Substitutions in a nanobody designed against DEG43_13155

The target is the nucleoid-associated protein DEG43_13155 from Actinomycetota.

Target sequence: MNLGSILGAAQDMQAKVVESQQRLAAATVQGQSGGGAVQIDVNGGFQFQRVKIDPSVIDANDPEMLEDLILAALHDCSAQVEAAQSRENPVGGLDLGGLGGLGGLFGG

Starting nanobody, numbered sequentially rather than by an antibody scheme: QVQLVESGGGSVQAGGSLRLSCAASGNISNFGVVGWFRQAPGKEREGVAALLVKLRAPYYADSVKGRFTVSLDNAKNTVYLQMNSLKPEDTALYYCAAAAKYRLRRLFSPEYYQYWGQGTQVTVSA

All structures here are computed, and the effect of each substitution is inferred from a predicted interface rather than measured.

1. The first round combines A57V and Y59L in CDR2. In the starting design, our initial reference, Ala57 rests against the target's loop residue Gly34, and Tyr59 hydrogen-bonds to that glycine's backbone. Predicted affinity decreases sharply, and the nanobody cannot be placed reliably. Valine may crowd the loop, and leucine's side chain cannot hydrogen-bond, but either could be responsible.

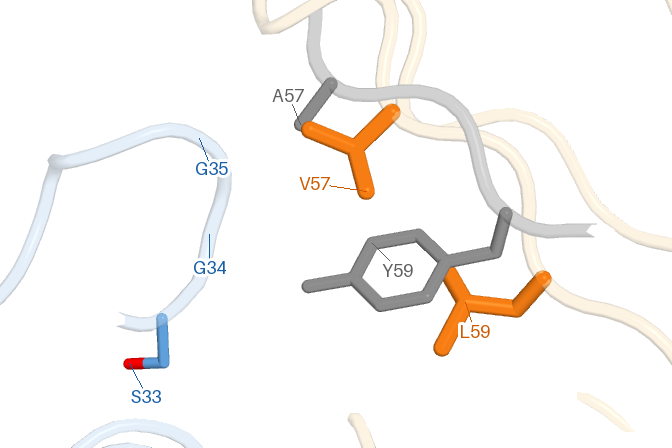
A57V and Y59L near target Ser33, Gly34 and Gly35, with old side chains gray, new ones orange and target residues blue. The close-ups each come from a single predicted structure, whose polar contacts are dashed; the text follows the consensus of the predictions, so the two can differ.

2. R103M replaces a CDR3 arginine that forms salt bridges with target Asp62 and Glu64 and also lies against Glu64. This is expected to reduce affinity greatly, and no dependable pose emerges. Methionine is long and flexible but uncharged, so this acidic patch probably needs the positive guanidinium group.

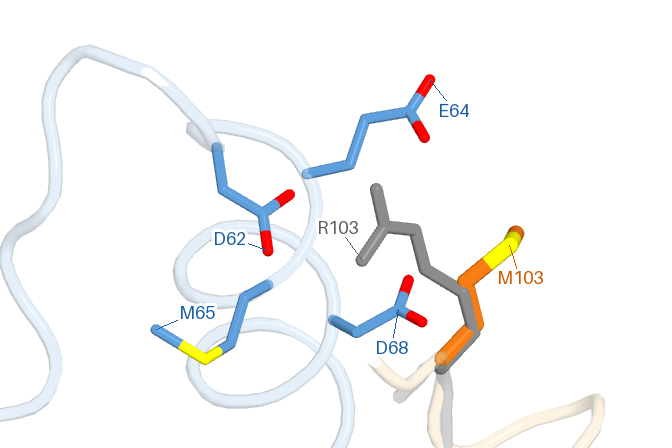
R103M laid onto the reference pose, with target Asp62, Glu64, Met65 and Asp68.

3. Y102F removes the hydroxyl from a CDR3 tyrosine that contacts Met65 in the target's helix. Predicted affinity increases, and the variant becomes the reference. Phe102 keeps Met65 and also reaches target Leu69. These greasy neighbors plausibly prefer a side chain without a polar tip.

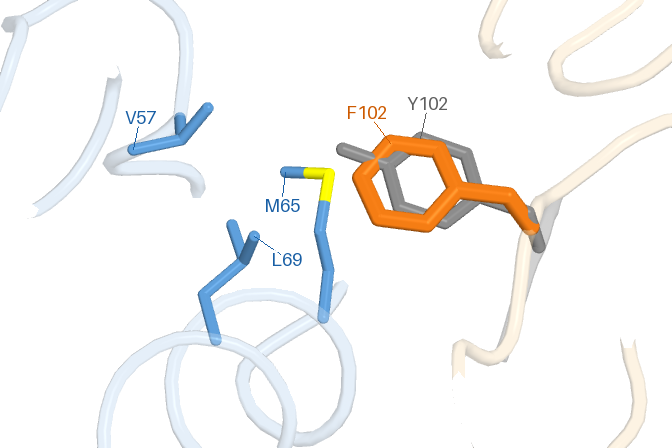
Y102F with target Val57, Met65 and Leu69.

4. L104A shortens a CDR3 leucine that sits against target Asp68 and Leu69 and hydrogen-bonds to Asp68 through its own backbone. The result is a large decrease in predicted affinity, with the binding mode uncertain. Alanine could make the same backbone bond, so the missing side-chain bulk is the likelier cause.

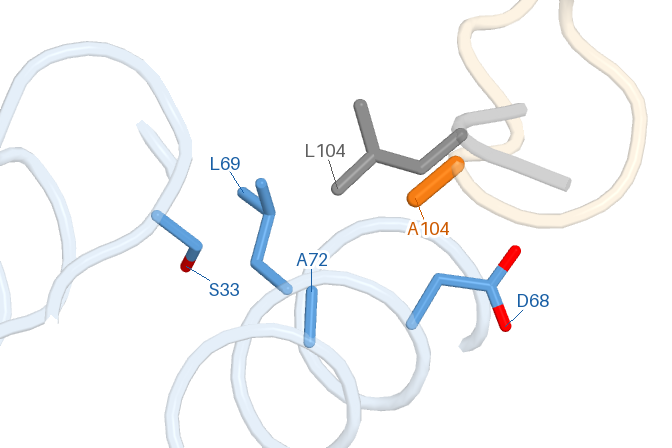
L104A with target Ser33, Asp68, Leu69 and Ala72.

5. F102V and R103N come together, altering the ring on target Met65 and Leu69 and the arginine paired with Asp62 and Glu64. The pair is expected to reduce affinity severely and yields no trustworthy complex. Given round 2, losing the charge could be enough, so we cannot judge the valine.

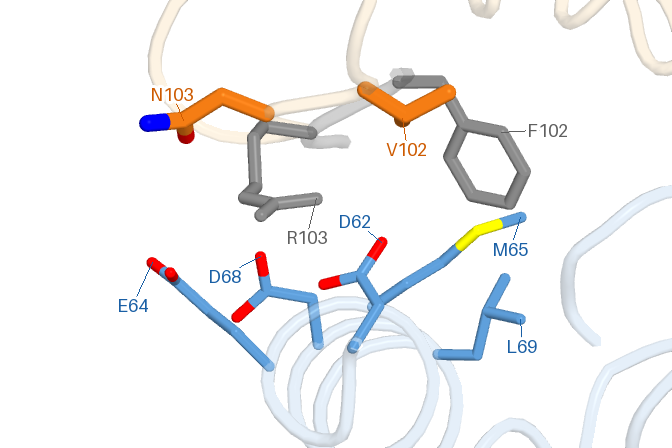
F102V and R103N with target Asp62, Glu64, Met65, Asp68 and Leu69.

6. L104E puts an acid in place of the leucine on target Asp68 and Leu69. Predicted affinity is about the same, and the reference stays. Glu104 keeps the backbone bond to Asp68, but now contacts target Ser33 and Ala72 and hydrogen-bonds to the Gly34 backbone.

CDR2 adjusts too. Leu52 meets target Gly34, while Lys54 and Tyr59 bond to the backbones of target Ser56 and Gly35, respectively. Leu55 loses target Gly34 and Ala37, and Ala57 loses Gly34. Unlike alanine, glutamate seems long enough to find compensating contacts.

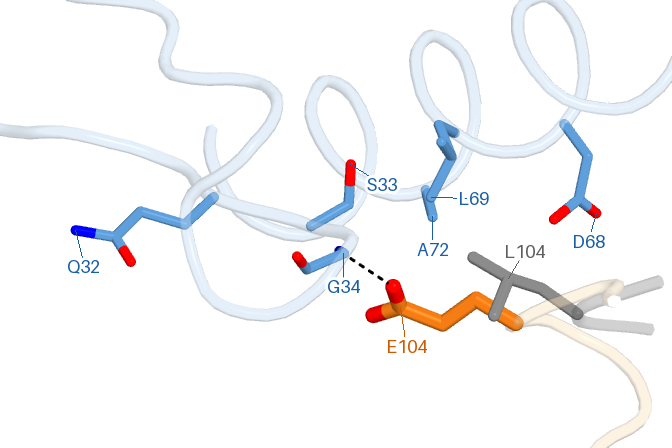
L104E with target Gln32, Ser33, Gly34, Asp68, Leu69 and Ala72.

7. Y59R changes only the CDR2 tyrosine that bonds to the backbone of target Gly34. Predicted affinity decreases, and Arg59 makes no lasting contact with the target. Arginine can donate hydrogen bonds, but the rigid ring probably presents a donor to this loop more precisely.

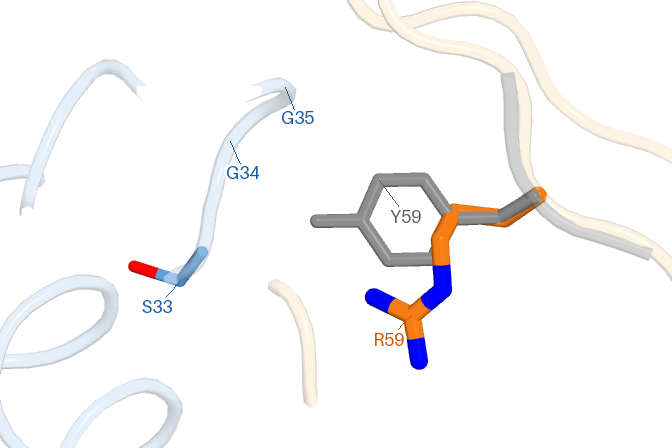
Y59R with target Ser33, Gly34 and Gly35.

8. Next come L52P in CDR2, where leucine only grazes target Gly34, and K101D in CDR3, where lysine leans on target Asp62. Together they are expected to reduce affinity greatly, leaving the nanobody's position unresolved. Proline may distort CDR2, and aspartate may be repelled by Asp62; this round cannot separate the two.

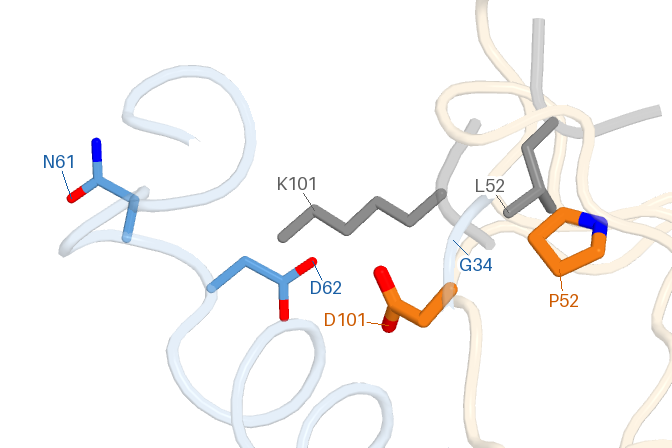
L52P and K101D with target Gly34, Asn61 and Asp62.

9. R105L replaces the CDR3 arginine that forms a salt bridge with target Asp68. Predicted affinity is essentially unchanged, and we keep the arginine. Leu105 finds no consistent partner, which suggests that the salt bridge contributes little overall.

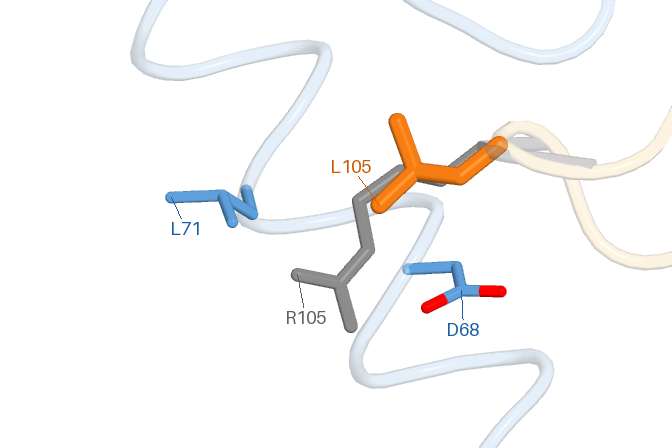
R105L with target Asp68 and Leu71.

10. R105N exchanges the same partner of target Asp68 for a short, neutral amide. Again predicted affinity holds level, and the reference stands. Asn105 only brushes Asp68, further evidence that this position needs no charge.

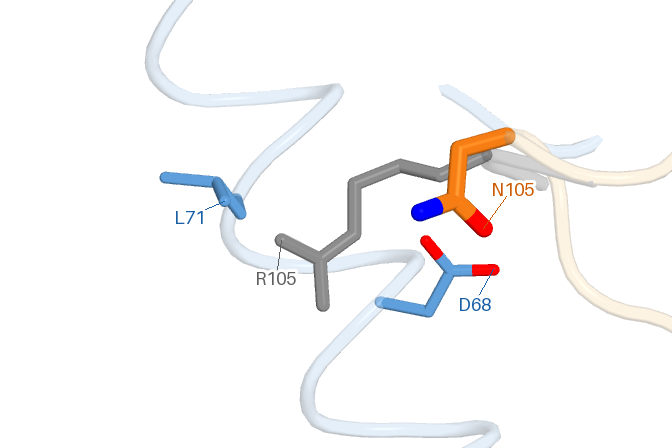
R105N with target Asp68 and Leu71.

11. F102Y restores the hydroxyl on the ring against target Met65 and Leu69, while R103S replaces the arginine that bridges Asp62 and Glu64. Predicted affinity decreases steeply, with no credible pose. Tyr102 was compatible with the starting complex, so serine is the stronger suspect, though it is not tested alone.

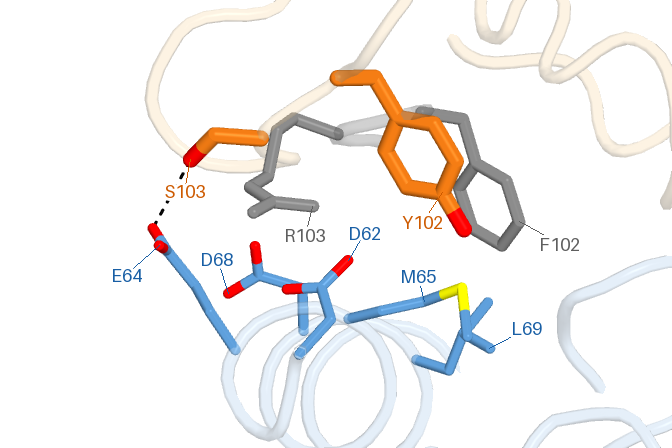
F102Y and R103S with target Asp62, Glu64, Met65, Asp68 and Leu69.

12. R103N now appears by itself, changing the partner of target Asp62 and Glu64 while Phe102 stays. It is expected to reduce affinity substantially. Asn103 loses both salt bridges and merely skims target Asp68. The nanobody's Lys101 forms a salt bridge with Asp62, apparently without making up the loss. This substitution alone could therefore account for round 5.

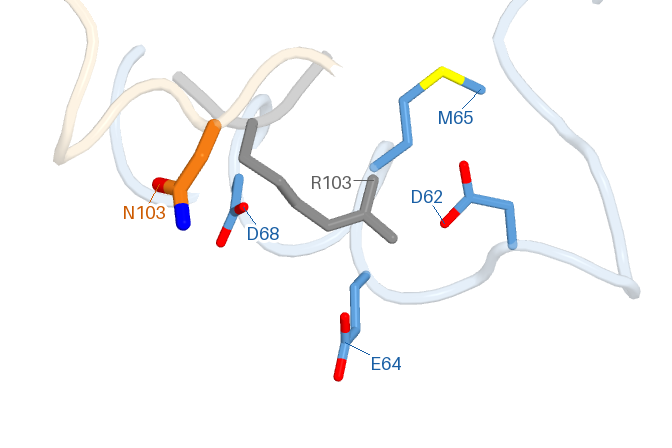
R103N with target Asp62, Glu64, Met65 and Asp68.

13. F31L and F102L swap two rings for leucines. Phe31, in CDR1, has no persistent target contact, whereas Phe102 touches target Met65 and Leu69. The combination is expected to enhance affinity, and both enter the reference.

Leu31 also makes no regular contact, and Leu102 retains only Met65. The nanobody's Arg105 now lies against target Asp68 and bonds to it through its backbone, while Lys101 leaves Asp62. CDR3 may be settling differently on the helix, but neither substitution can be credited alone.

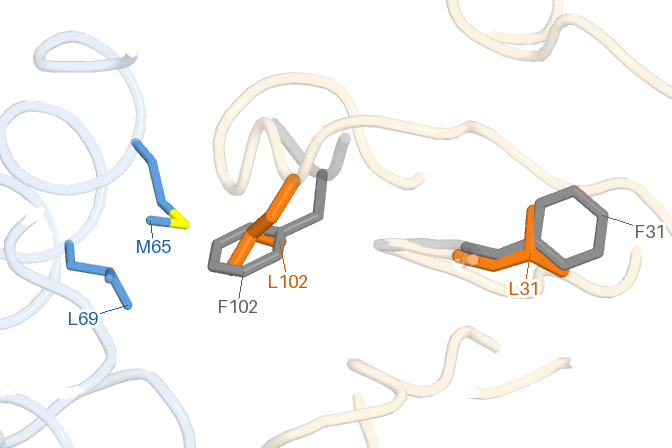
F31L and F102L, with target Met65 and Leu69.

14. L55I changes the branching of a CDR2 leucine nestled against target Gly34, Ala37 and Val57. Predicted affinity decreases dramatically, and no reliable arrangement is found. The isomers are similarly hydrophobic, so shape probably matters: branching next to the backbone may spoil the fit or disturb the CDR2 loop.

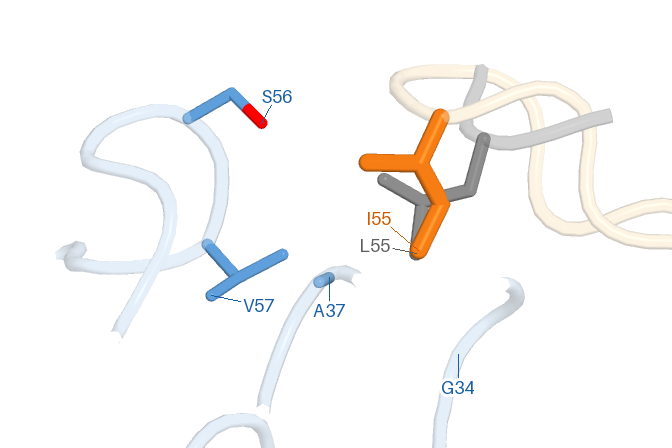
L55I with target Gly34, Ala37, Ser56 and Val57.

15. R105L returns, now alongside Leu31 and Leu102, where Arg105 has a salt bridge, close packing and a backbone hydrogen bond with target Asp68. This time predicted affinity increases, and the substitution is carried forward.

Leu105 keeps the backbone bond and packing on Asp68 and adds target Leu71, while the neighboring Leu104 gains target Ala72. The substitutions of round 13 seem to have brought position 105 within reach of a hydrophobic partner that it missed in round 9.

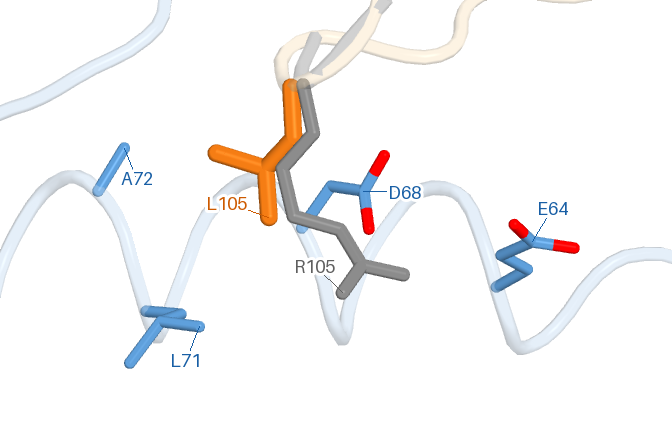
R105L with target Glu64, Asp68, Leu71 and Ala72.

16. L102W puts a large indole in place of the leucine on target Met65. It is expected to reduce affinity strongly, so Leu102 stays. Trp102 touches both Met65 and Leu69, but Arg103 trades its salt bridge with target Asp62 for one with Asp68. Leu104 moves from target Ala72 to Asp68, and Leu52 loses target Gly34. The bulky ring probably pushes its neighbors out of their preferred places.

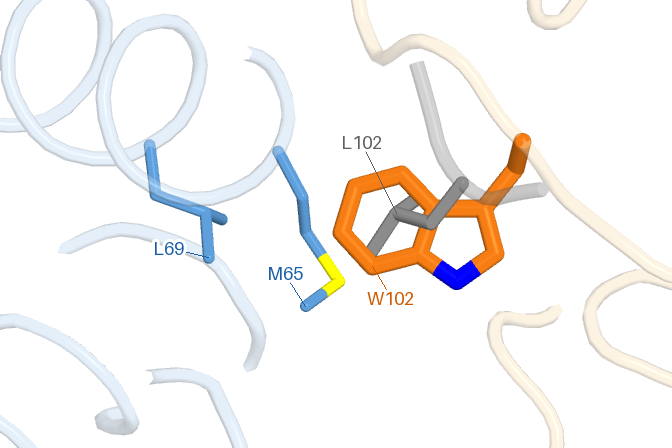
L102W with target Met65 and Leu69.

The best design overall comes from round 15 and differs from the start by F31L, Y102L and R105L. Its predicted affinity is much higher than the starting design's, although the modelled interface is only moderately confident.

Final nanobody: QVQLVESGGGSVQAGGSLRLSCAASGNISNLGVVGWFRQAPGKEREGVAALLVKLRAPYYADSVKGRFTVSLDNAKNTVYLQMNSLKPEDTALYYCAAAAKLRLLRLFSPEYYQYWGQGTQVTVSA

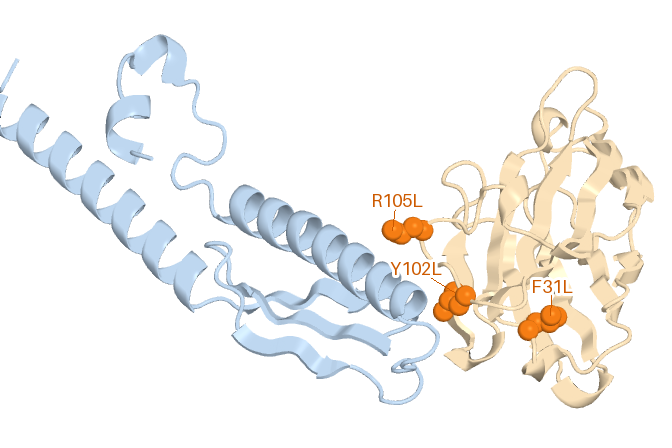
The final complex, with the target pale blue, the nanobody pale orange and the side chains that differ from the start as orange spheres.

For this target, the predictions favor a CDR3 that pairs Arg103 with the target's Asp62 and Glu64 and lays hydrophobic side chains along the helix. Every neutral replacement tried at 103 fares much worse. Position 102 suits a medium-sized nonpolar residue on target Met65, such as leucine or phenylalanine, and tryptophan is best avoided. Position 104 needs more reach than alanine offers: leucine covers target Leu69 and Ala72, and glutamate is tolerated. Leucine at 105 contacts target Leu71, with a benefit seen only alongside Leu31 and Leu102. The backbones of 104 and 105 both bond to target Asp68.

In CDR2, the predictions favor Leu55 against target Gly34, Ala37 and Val57, where even isoleucine is costly, and Tyr59 bonded to the Gly34 backbone. Leu52 and Ala57 also rest on that glycine and are safest left alone, as is an uncharged or positive residue at 101 near target Asp62, though these positions were changed only in paired substitutions.